The target is a dinitrogenase iron-molybdenum cofactor biosynthesis protein. Its site consists of two helical stretches and the glycine-rich loops beside them, and the binder is a 69-residue minibinder with three helices.

Target sequence: MKIAITSQGKELDSQVERRFGRAPFFIIADTDEDSNEAVANEAARAGGGAGVKAAEFLIQKGVTKVVTGNVGPNAFQTLSAAGVTILTVSGGSVRDAIENAKHGSDDSIDSPTVGSHHGMR

Starting binder: SNPAAAWDAGVPLPEKIMRLARAIMVAARIERERMRKRGEDSPAAVRRMLRRYLRNFLRFARNAIRNAQ

Predicted starting complex, target first:
């Protein structure tokens, strides 16, 4: 299973970044290989559509679970359509987020946490 | 408006549909390969998996179209 955590830095002791599409890094944990990879989020510098572009990147990496703070409606639709589980956290370290995500999806969301326009309610 | 919402907004409808389709096709391909590695890729199992992804596409594409109107 591959779990992506939006991160403020490259290290497991980095804080979770609460904004999904503009996070500077993803930490991708592969629980089958017991390995972690820090990847710069190229979508964070996009002029528009950063959330959708970040979601597509993670889907291409084979990610099936995302741990983050807030997800916009377009990113939510993209991740959910691909069958990716979204867990929300209020903060904490990436290391703790990985361990918590391994044990379940009790905090998974089935709707976006922020709106993008009036038609997306 | 919410600043987080602003970063996620502004994707034109045709681009949304194209990106949804691409995301679903990539995800289905990856899941099919995982099923194959486990020996769980019988024709019936693959058909069920593909139907699930098609249903997801239709649901989210309809939502995107409805919200653009």
């Amino acid at each position: 299973m591959k779990i992506a955590i939006t991160s403020q830095g490259k290290e497991l002791d980095s804080q979770v970044e609460r904004r999904f599409g503009r996070a500077p890094f993803f930490i991708i944990a592969d629980t089958d290989e017991d390995s972690n990879e820090a990847v710069a989020n190229e979508a964070a510098r996009a002029g528009g559509g950063a959330g959708v572009k970040a979601a597509e990147f993670l889907i291409q990496k084979g990610v099936t679970k995302v741990v983050t703070g807030n997800v916009g409606p377009n990113a939510f639709q993209t991740l959910s359509a691909a069958g990716v589980t979204i867990l929300t956290v209020s903060g904490g370290s990436v290391r703790d987020a990985i361990e918590n995500a391994k044990h379940g999806s009790d905090d998974s969301i089935d709707s976006p946490t922020v709106g993008s326009h009036h038609g997306m309610r | 408006s919410n600043p987080a919402a602003a970063w996620d907004a502004g994707v034109p409808l045709p681009e949304k549909i194209m990106r949804l389709a691409r995301a679903i096709m990539v995800a289905a391909r990856i899941e099919r390969e995982r099923m194959r590695k486990r020996g769980e890729d019988s024709p019936a199992a693959v058909r069920r998996m593909l139907r699930r992804y098609l249903r997801n596409f239709l649901r989210f594409a309809r939502n995107a179209i409805r919200n653009a109107q």

All structures and outcomes here are computed predictions, not laboratory measurements.

At the start, the binder's first helix meets target Arg22 and Asn74, its second runs past target Glu56, Ile59 and Ala82, and its third lies against target Gln77, Ser80 and Ala81. Each variant is made from, and compared with, the working design, meaning the best binder so far. Mutations are always in the binder, and target residues are marked as such.

How do Leu20Asn and Ile24Tyr together affect binding?

Prediction: Unfavourably; binding suffers. On the second helix, Leu20 grazes target Gln77, Thr78 and Ala81, and Ile24 rests on that same alanine. The variant has no reliable modelled pose. Either the polar amide or the bulky ring may suit this patch poorly.

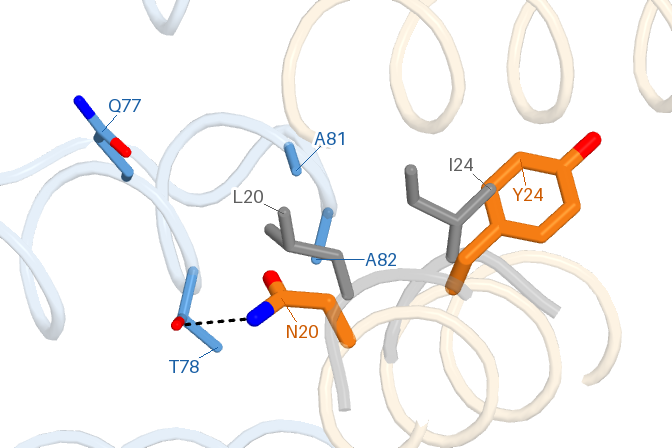
Leu20Asn and Ile24Tyr, with old side chains in gray, new ones in orange, and target Gln77, Thr78, Ala81 and Ala82 in blue. In every panel, a dashed line is a polar contact in that particular model; the text follows the consensus of the predictions, so the two can differ.

Does Asn2Ile give better affinity than the working design has?

Prediction: No, about equal affinity. Asn2, in the opening loop, has no lasting target contact, and isoleucine only brushes target Ser116 and His117. The mutation is not kept.

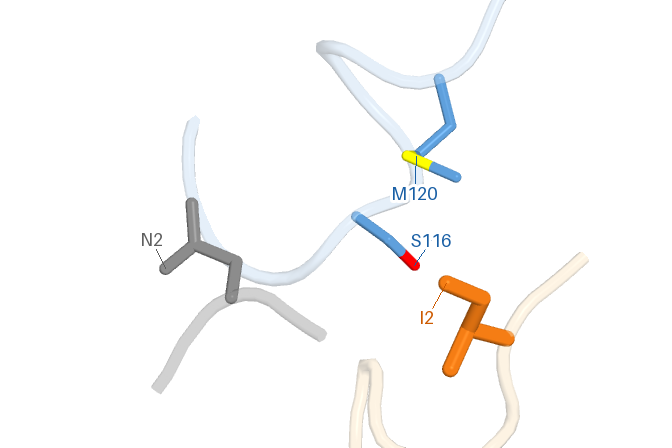
Asn2Ile near target Ser116 and Met120, with the old binder laid onto the new pose.

In which direction, if any, does binding move with Asp8Pro and Arg34Lys?

Prediction: Downward; binding deteriorates. Asp8 in the first helix hydrogen-bonds to the backbone of target Asn74 and Ala75, as Arg34 in the second does to target Gly62. The variant cannot be placed with confidence. Proline lacks both a carboxylate and a backbone NH, a plausible cause, though the lysine may contribute.

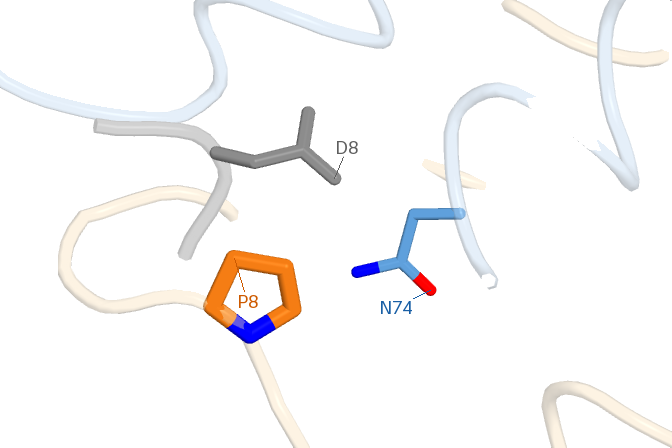
Asp8Pro beside target Asn74, with the old binder overlaid on the new pose.

Could you say whether Ala27Tyr improves affinity?

Prediction: No, affinity drops. Ala27 on the second helix fits against target Ala82. With tyrosine no convincing complex forms, which suggests too little room for a ring.

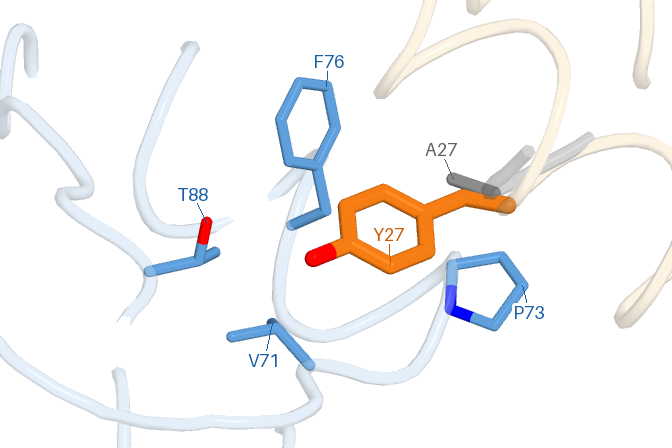
Ala27Tyr with target Val71, Pro73, Phe76 and Thr88, the old binder overlaid on the new pose.

Would swapping the working design for the variant with Ile24Tyr and Asn67Gln improve our binder?

Prediction: No, a setback. Ile24 lies against target Ala81, while Asn67 on the third helix hardly reaches target Gln77. The new pose is uncertain. Both variants with Tyr24 fare worse, hinting at crowding, though neither tests it alone.

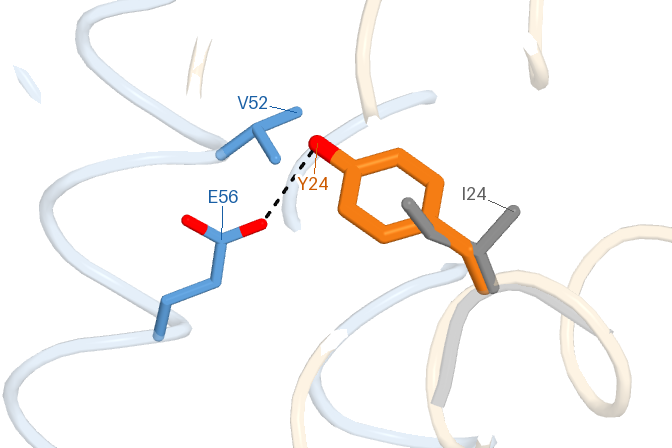
Ile24Tyr with target Val52 and Glu56, the old binder overlaid on the new pose.

What is the expected binding outcome of Ala23Leu with Tyr53Phe?

Prediction: Probably diminished binding. Ala23 on the second helix skims target Ile59, Thr78 and Ala82, and Tyr53 on the third leans on target Ala82. One mutation adds bulk and the other removes a hydroxyl. No dependable pose results, and either could be responsible.

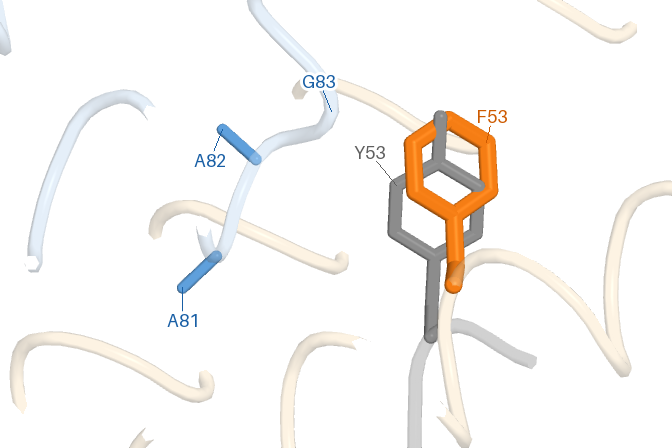
Tyr53Phe beside target Ala81, Ala82 and Gly83.

What effect do Arg22Thr and Phe60Met have on binding?

Prediction: Unfavourable; binding suffers. Binder Arg22 forms a salt bridge from the second helix to target Glu56, and Phe60 on the third covers target Gln77, Ser80 and Ala81. The variant's placement is unresolved. Losing the charge pair may matter, as may replacing the ring with a flexible chain.

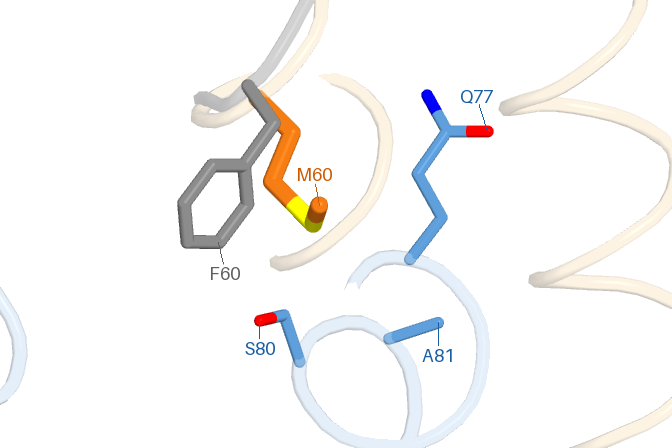
Phe60Met with target Gln77, Ser80 and Ala81, the old binder overlaid on the new pose.

Do Leu20Phe and Ala23Leu give better affinity than the working design has?

Prediction: No, poorer affinity. The original residues, a helical turn apart, both lightly touch the surface around target Thr78. Enlarging both may crowd it, but there is no trustworthy pose to confirm this.

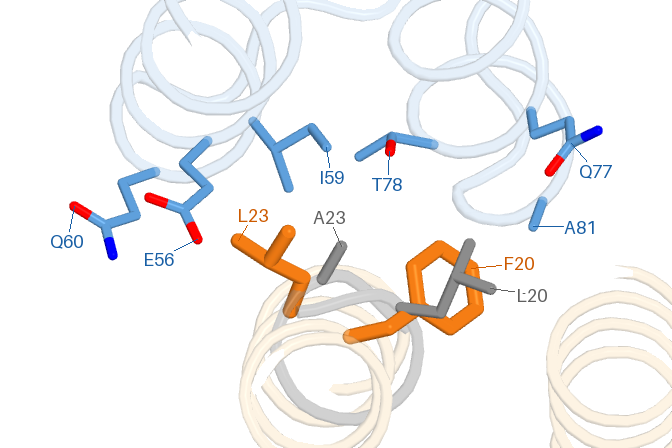
Leu20Phe and Ala23Leu among target Glu56, Ile59, Gln60, Gln77, Thr78 and Ala81.

Which way, if at all, does Arg19Met shift binding?

Prediction: Downward; binding deteriorates. Binder Arg19, on the second helix, lies along target Val52 and Lys53 and forms a salt bridge with target Glu56. Methionine leaves the pose in doubt. The bridge seems to be worth more than relief from the like charge of target Lys53.

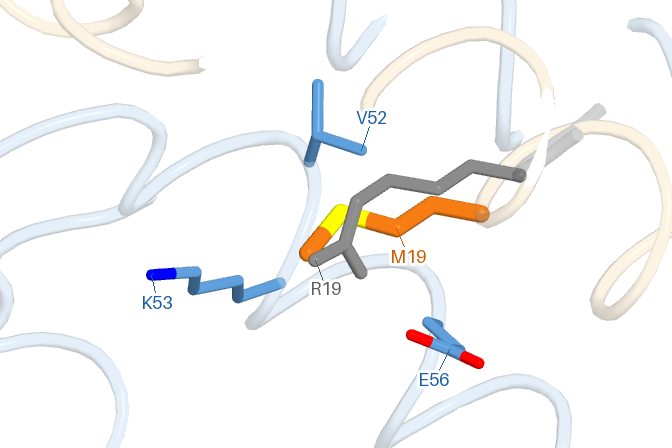
Arg19Met beside target Val52, Lys53 and Glu56.

Can you tell whether Arg22Tyr improves affinity?

Prediction: No, affinity drops. Tyrosine cannot reproduce the salt bridge from binder Arg22 to target Glu56, and no clear docking emerges. As with threonine here, the missing positive charge is a likely reason.

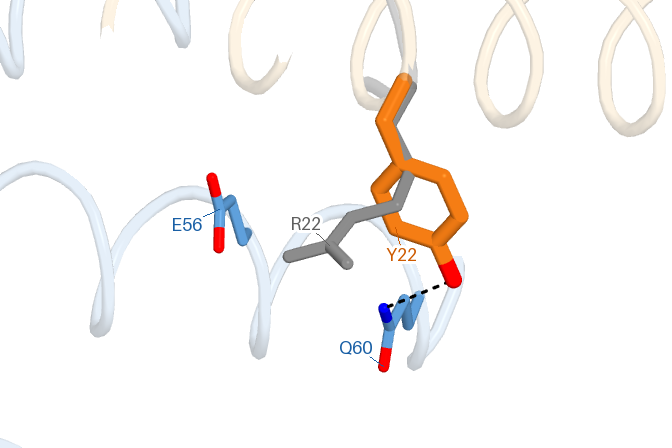
Arg22Tyr beside target Glu56 and Gln60.

Would adopting Phe60Thr improve our binder?

Prediction: No, a setback. A small, polar, beta-branched residue replaces the ring over target Gln77, Ser80 and Ala81, and the binder finds no settled position. Threonine may fit this surface poorly, or be less comfortable in a helix.

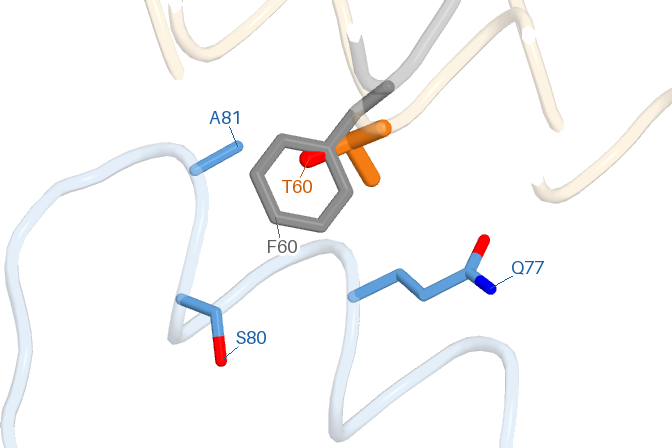
Phe60Thr facing target Gln77, Ser80 and Ala81.

What binding outcome is expected of Ala23Met?

Prediction: Probably diminished binding. Alanine makes only glancing contact with target Ile59, Thr78 and Ala82, and methionine yields no reliable pose. The longer chain is apparently not accommodated in the starting binder, which remains the working design.

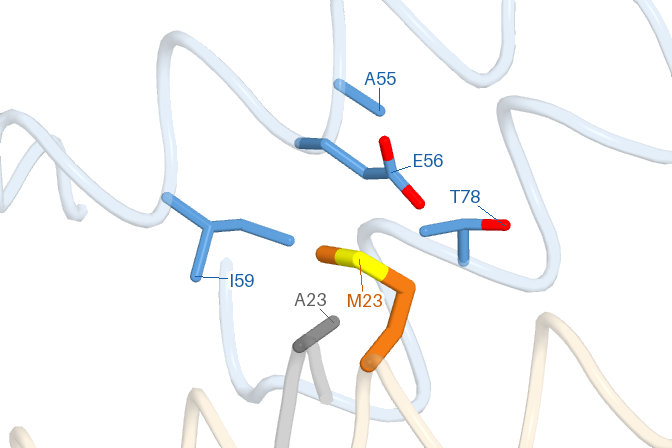
Ala23Met among target Ala55, Glu56, Ile59 and Thr78.

How would you characterise the effect of Lys16Leu with Phe60Ala?

Prediction: Favourable; binding improves greatly. On the second helix, Lys16 hydrogen-bonds to target Asn74, whereas leucine nestles against both target Val52 and Asn74. Ala60 retains only a light touch on target Gln77 and Ala81. New hydrophobic contact may help, and a small, helix-friendly alanine may ease the fit, but their shares cannot be separated. Both mutations enter the working design.

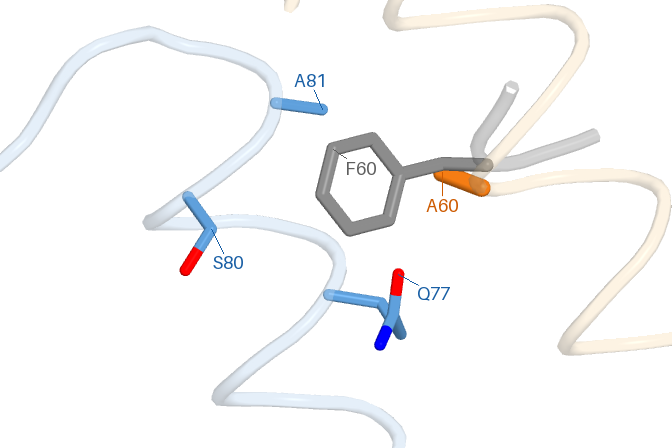
Phe60Ala facing target Gln77, Ser80 and Ala81.

Do Trp7Asp and Ala23Met give better affinity than the working design has?

Prediction: Yes, better affinity. Trp7 on the first helix lies against target Phe20, Gly21, Arg22 and Gly51. Aspartate instead forms a salt bridge with target Arg22, and its backbone hydrogen-bonds to that of target Ala50 and Gly51. Met23 fills in against target Glu56, Ile59, Gln60 and Thr78, a surface alanine scarcely reaches. Elsewhere, Ala4 gains contact with target Asn70, while binder Arg19 leaves target Val52 and Lys53, and Val26 leaves target Ile59.

Both mutations are kept. Since Ala23Met alone harms the starting binder, either its value depends on the surrounding mutations or Trp7Asp outweighs its cost.

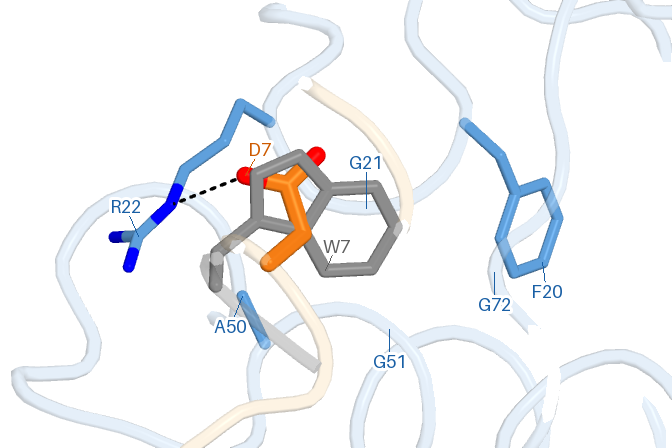
Trp7Asp among target Phe20, Gly21, Arg22, Ala50, Gly51 and Gly72.

In which direction, if any, does Tyr53Ile move binding?

Prediction: Downward; binding deteriorates. In the working design, Tyr53 rests on target Ala82 and hydrogen-bonds to its backbone. Isoleucine has no hydroxyl and merely grazes target Ala81. Met23 also loses contact with target Thr78, and Asn56 loses its hydrogen bond to target Ala81. These losses plausibly explain the decline, and tyrosine stays.

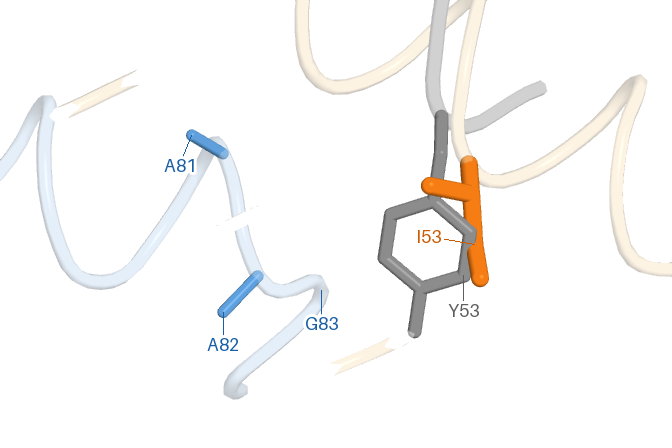
Tyr53Ile beside target Ala81, Ala82 and Gly83.

Could you say whether Ile24Ala improves affinity?

Prediction: Yes, affinity improves. Isoleucine presses on target Ala81, whereas alanine just skims target Ala81 and Ala82. Leu20 now settles onto target Ala81, and Asp7 onto target Arg19. In exchange, binder Arg19 loses its packing against target Glu56, though not the salt bridge, and Asn56 loses its hydrogen bond to target Ala81. Less bulk may let the helix seat better, consistent with the poor showing of the Tyr24 variants. The mutation is carried forward.

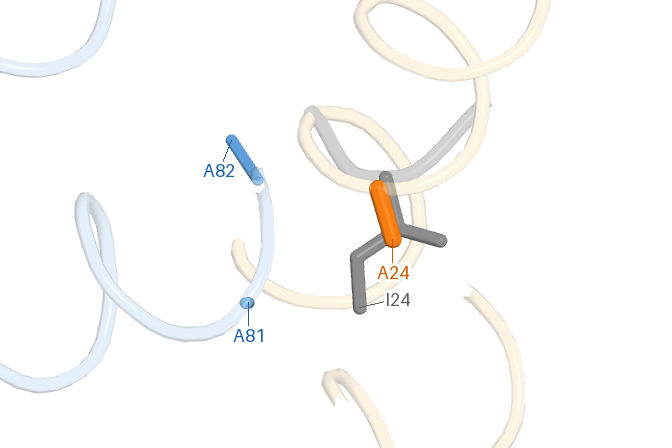
Ile24Ala beside target Ala81 and Ala82.

Would swapping the working design for the variant with Ala4Val and Phe57Tyr improve our binder?

Prediction: No, it is a lateral change. In the first helix, valine keeps alanine's contacts with target Asn70 and Val71 and adds target Val114. Either ring at position 57, in the third helix, only brushes target Ala81. Asp7 loses its packing and salt bridge with target Arg19, perhaps offsetting the gain. Neither mutation is kept.

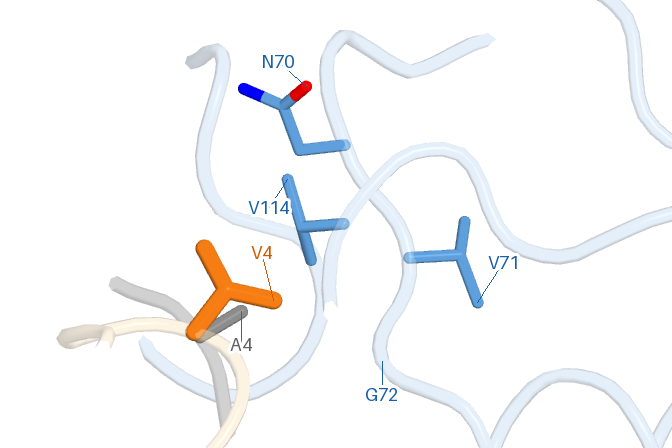
Ala4Val among target Asn70, Val71, Gly72 and Val114.

What is the expected binding outcome of Asn2Ser?

Prediction: Probably unchanged binding. Asn2 now hydrogen-bonds to the backbone of target Val71, while serine has no persistent contact. Asp7 again parts from target Arg19. The contacts do not explain why these losses cost so little. The working design stands.

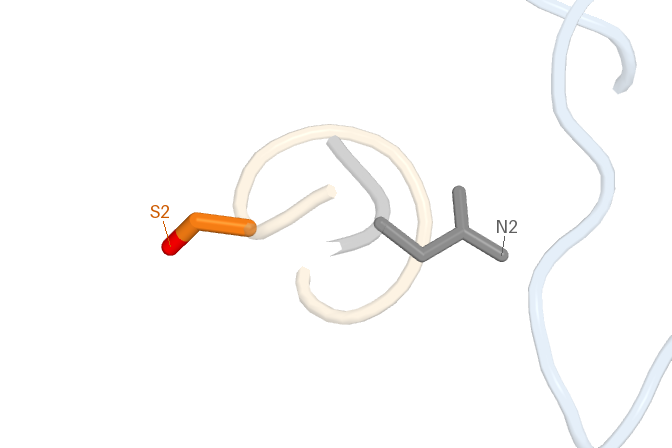
Asn2Ser, with the old binder overlaid on the new pose and no target residue near enough to draw.

The best design overall carries Trp7Asp, Lys16Leu, Ala23Met, Ile24Ala and Phe60Ala. It has a confidently modelled interface and is predicted to bind far better than the start.

Final binder: SNPAAADDAGVPLPELIMRLARMAMVAARIERERMRKRGEDSPAAVRRMLRRYLRNFLRAARNAIRNAQ

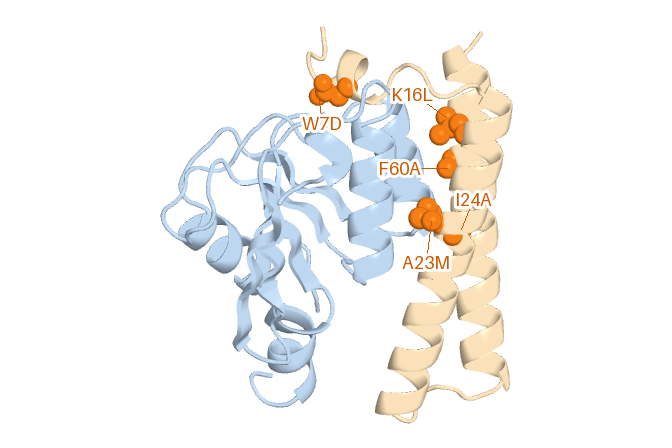
The final complex, with the target in pale blue, the binder in pale orange and the mutated side chains as orange spheres.

For this target, the predictions favor a binder with polar anchors around a closely fitted nonpolar centre. On the first helix, Asp7 pairs with target Arg19 and Arg22, and Asp8 holds the backbone of target Asn74 and Ala75. On the second, Leu16, Leu20 and Met23 supply hydrophobic contact around target Val52, Ile59 and Thr78, although the methionine succeeds only alongside other mutations. Binder Arg19 answers the negative charge of target Glu56. Facing target Gln77, Ala81 and Ala82, the favored arrangement is alanine at binder positions 24, 27 and 60, with tyrosine retained at 53.

The predictions argue against large rings at binder positions 24 and 27, uncharged replacements for the arginines at 19 and 22, isoleucine at 53 and threonine at 60. Proline at 8, asparagine or phenylalanine at 20 and leucine at 23 also look unpromising, though each is seen only in a paired variant.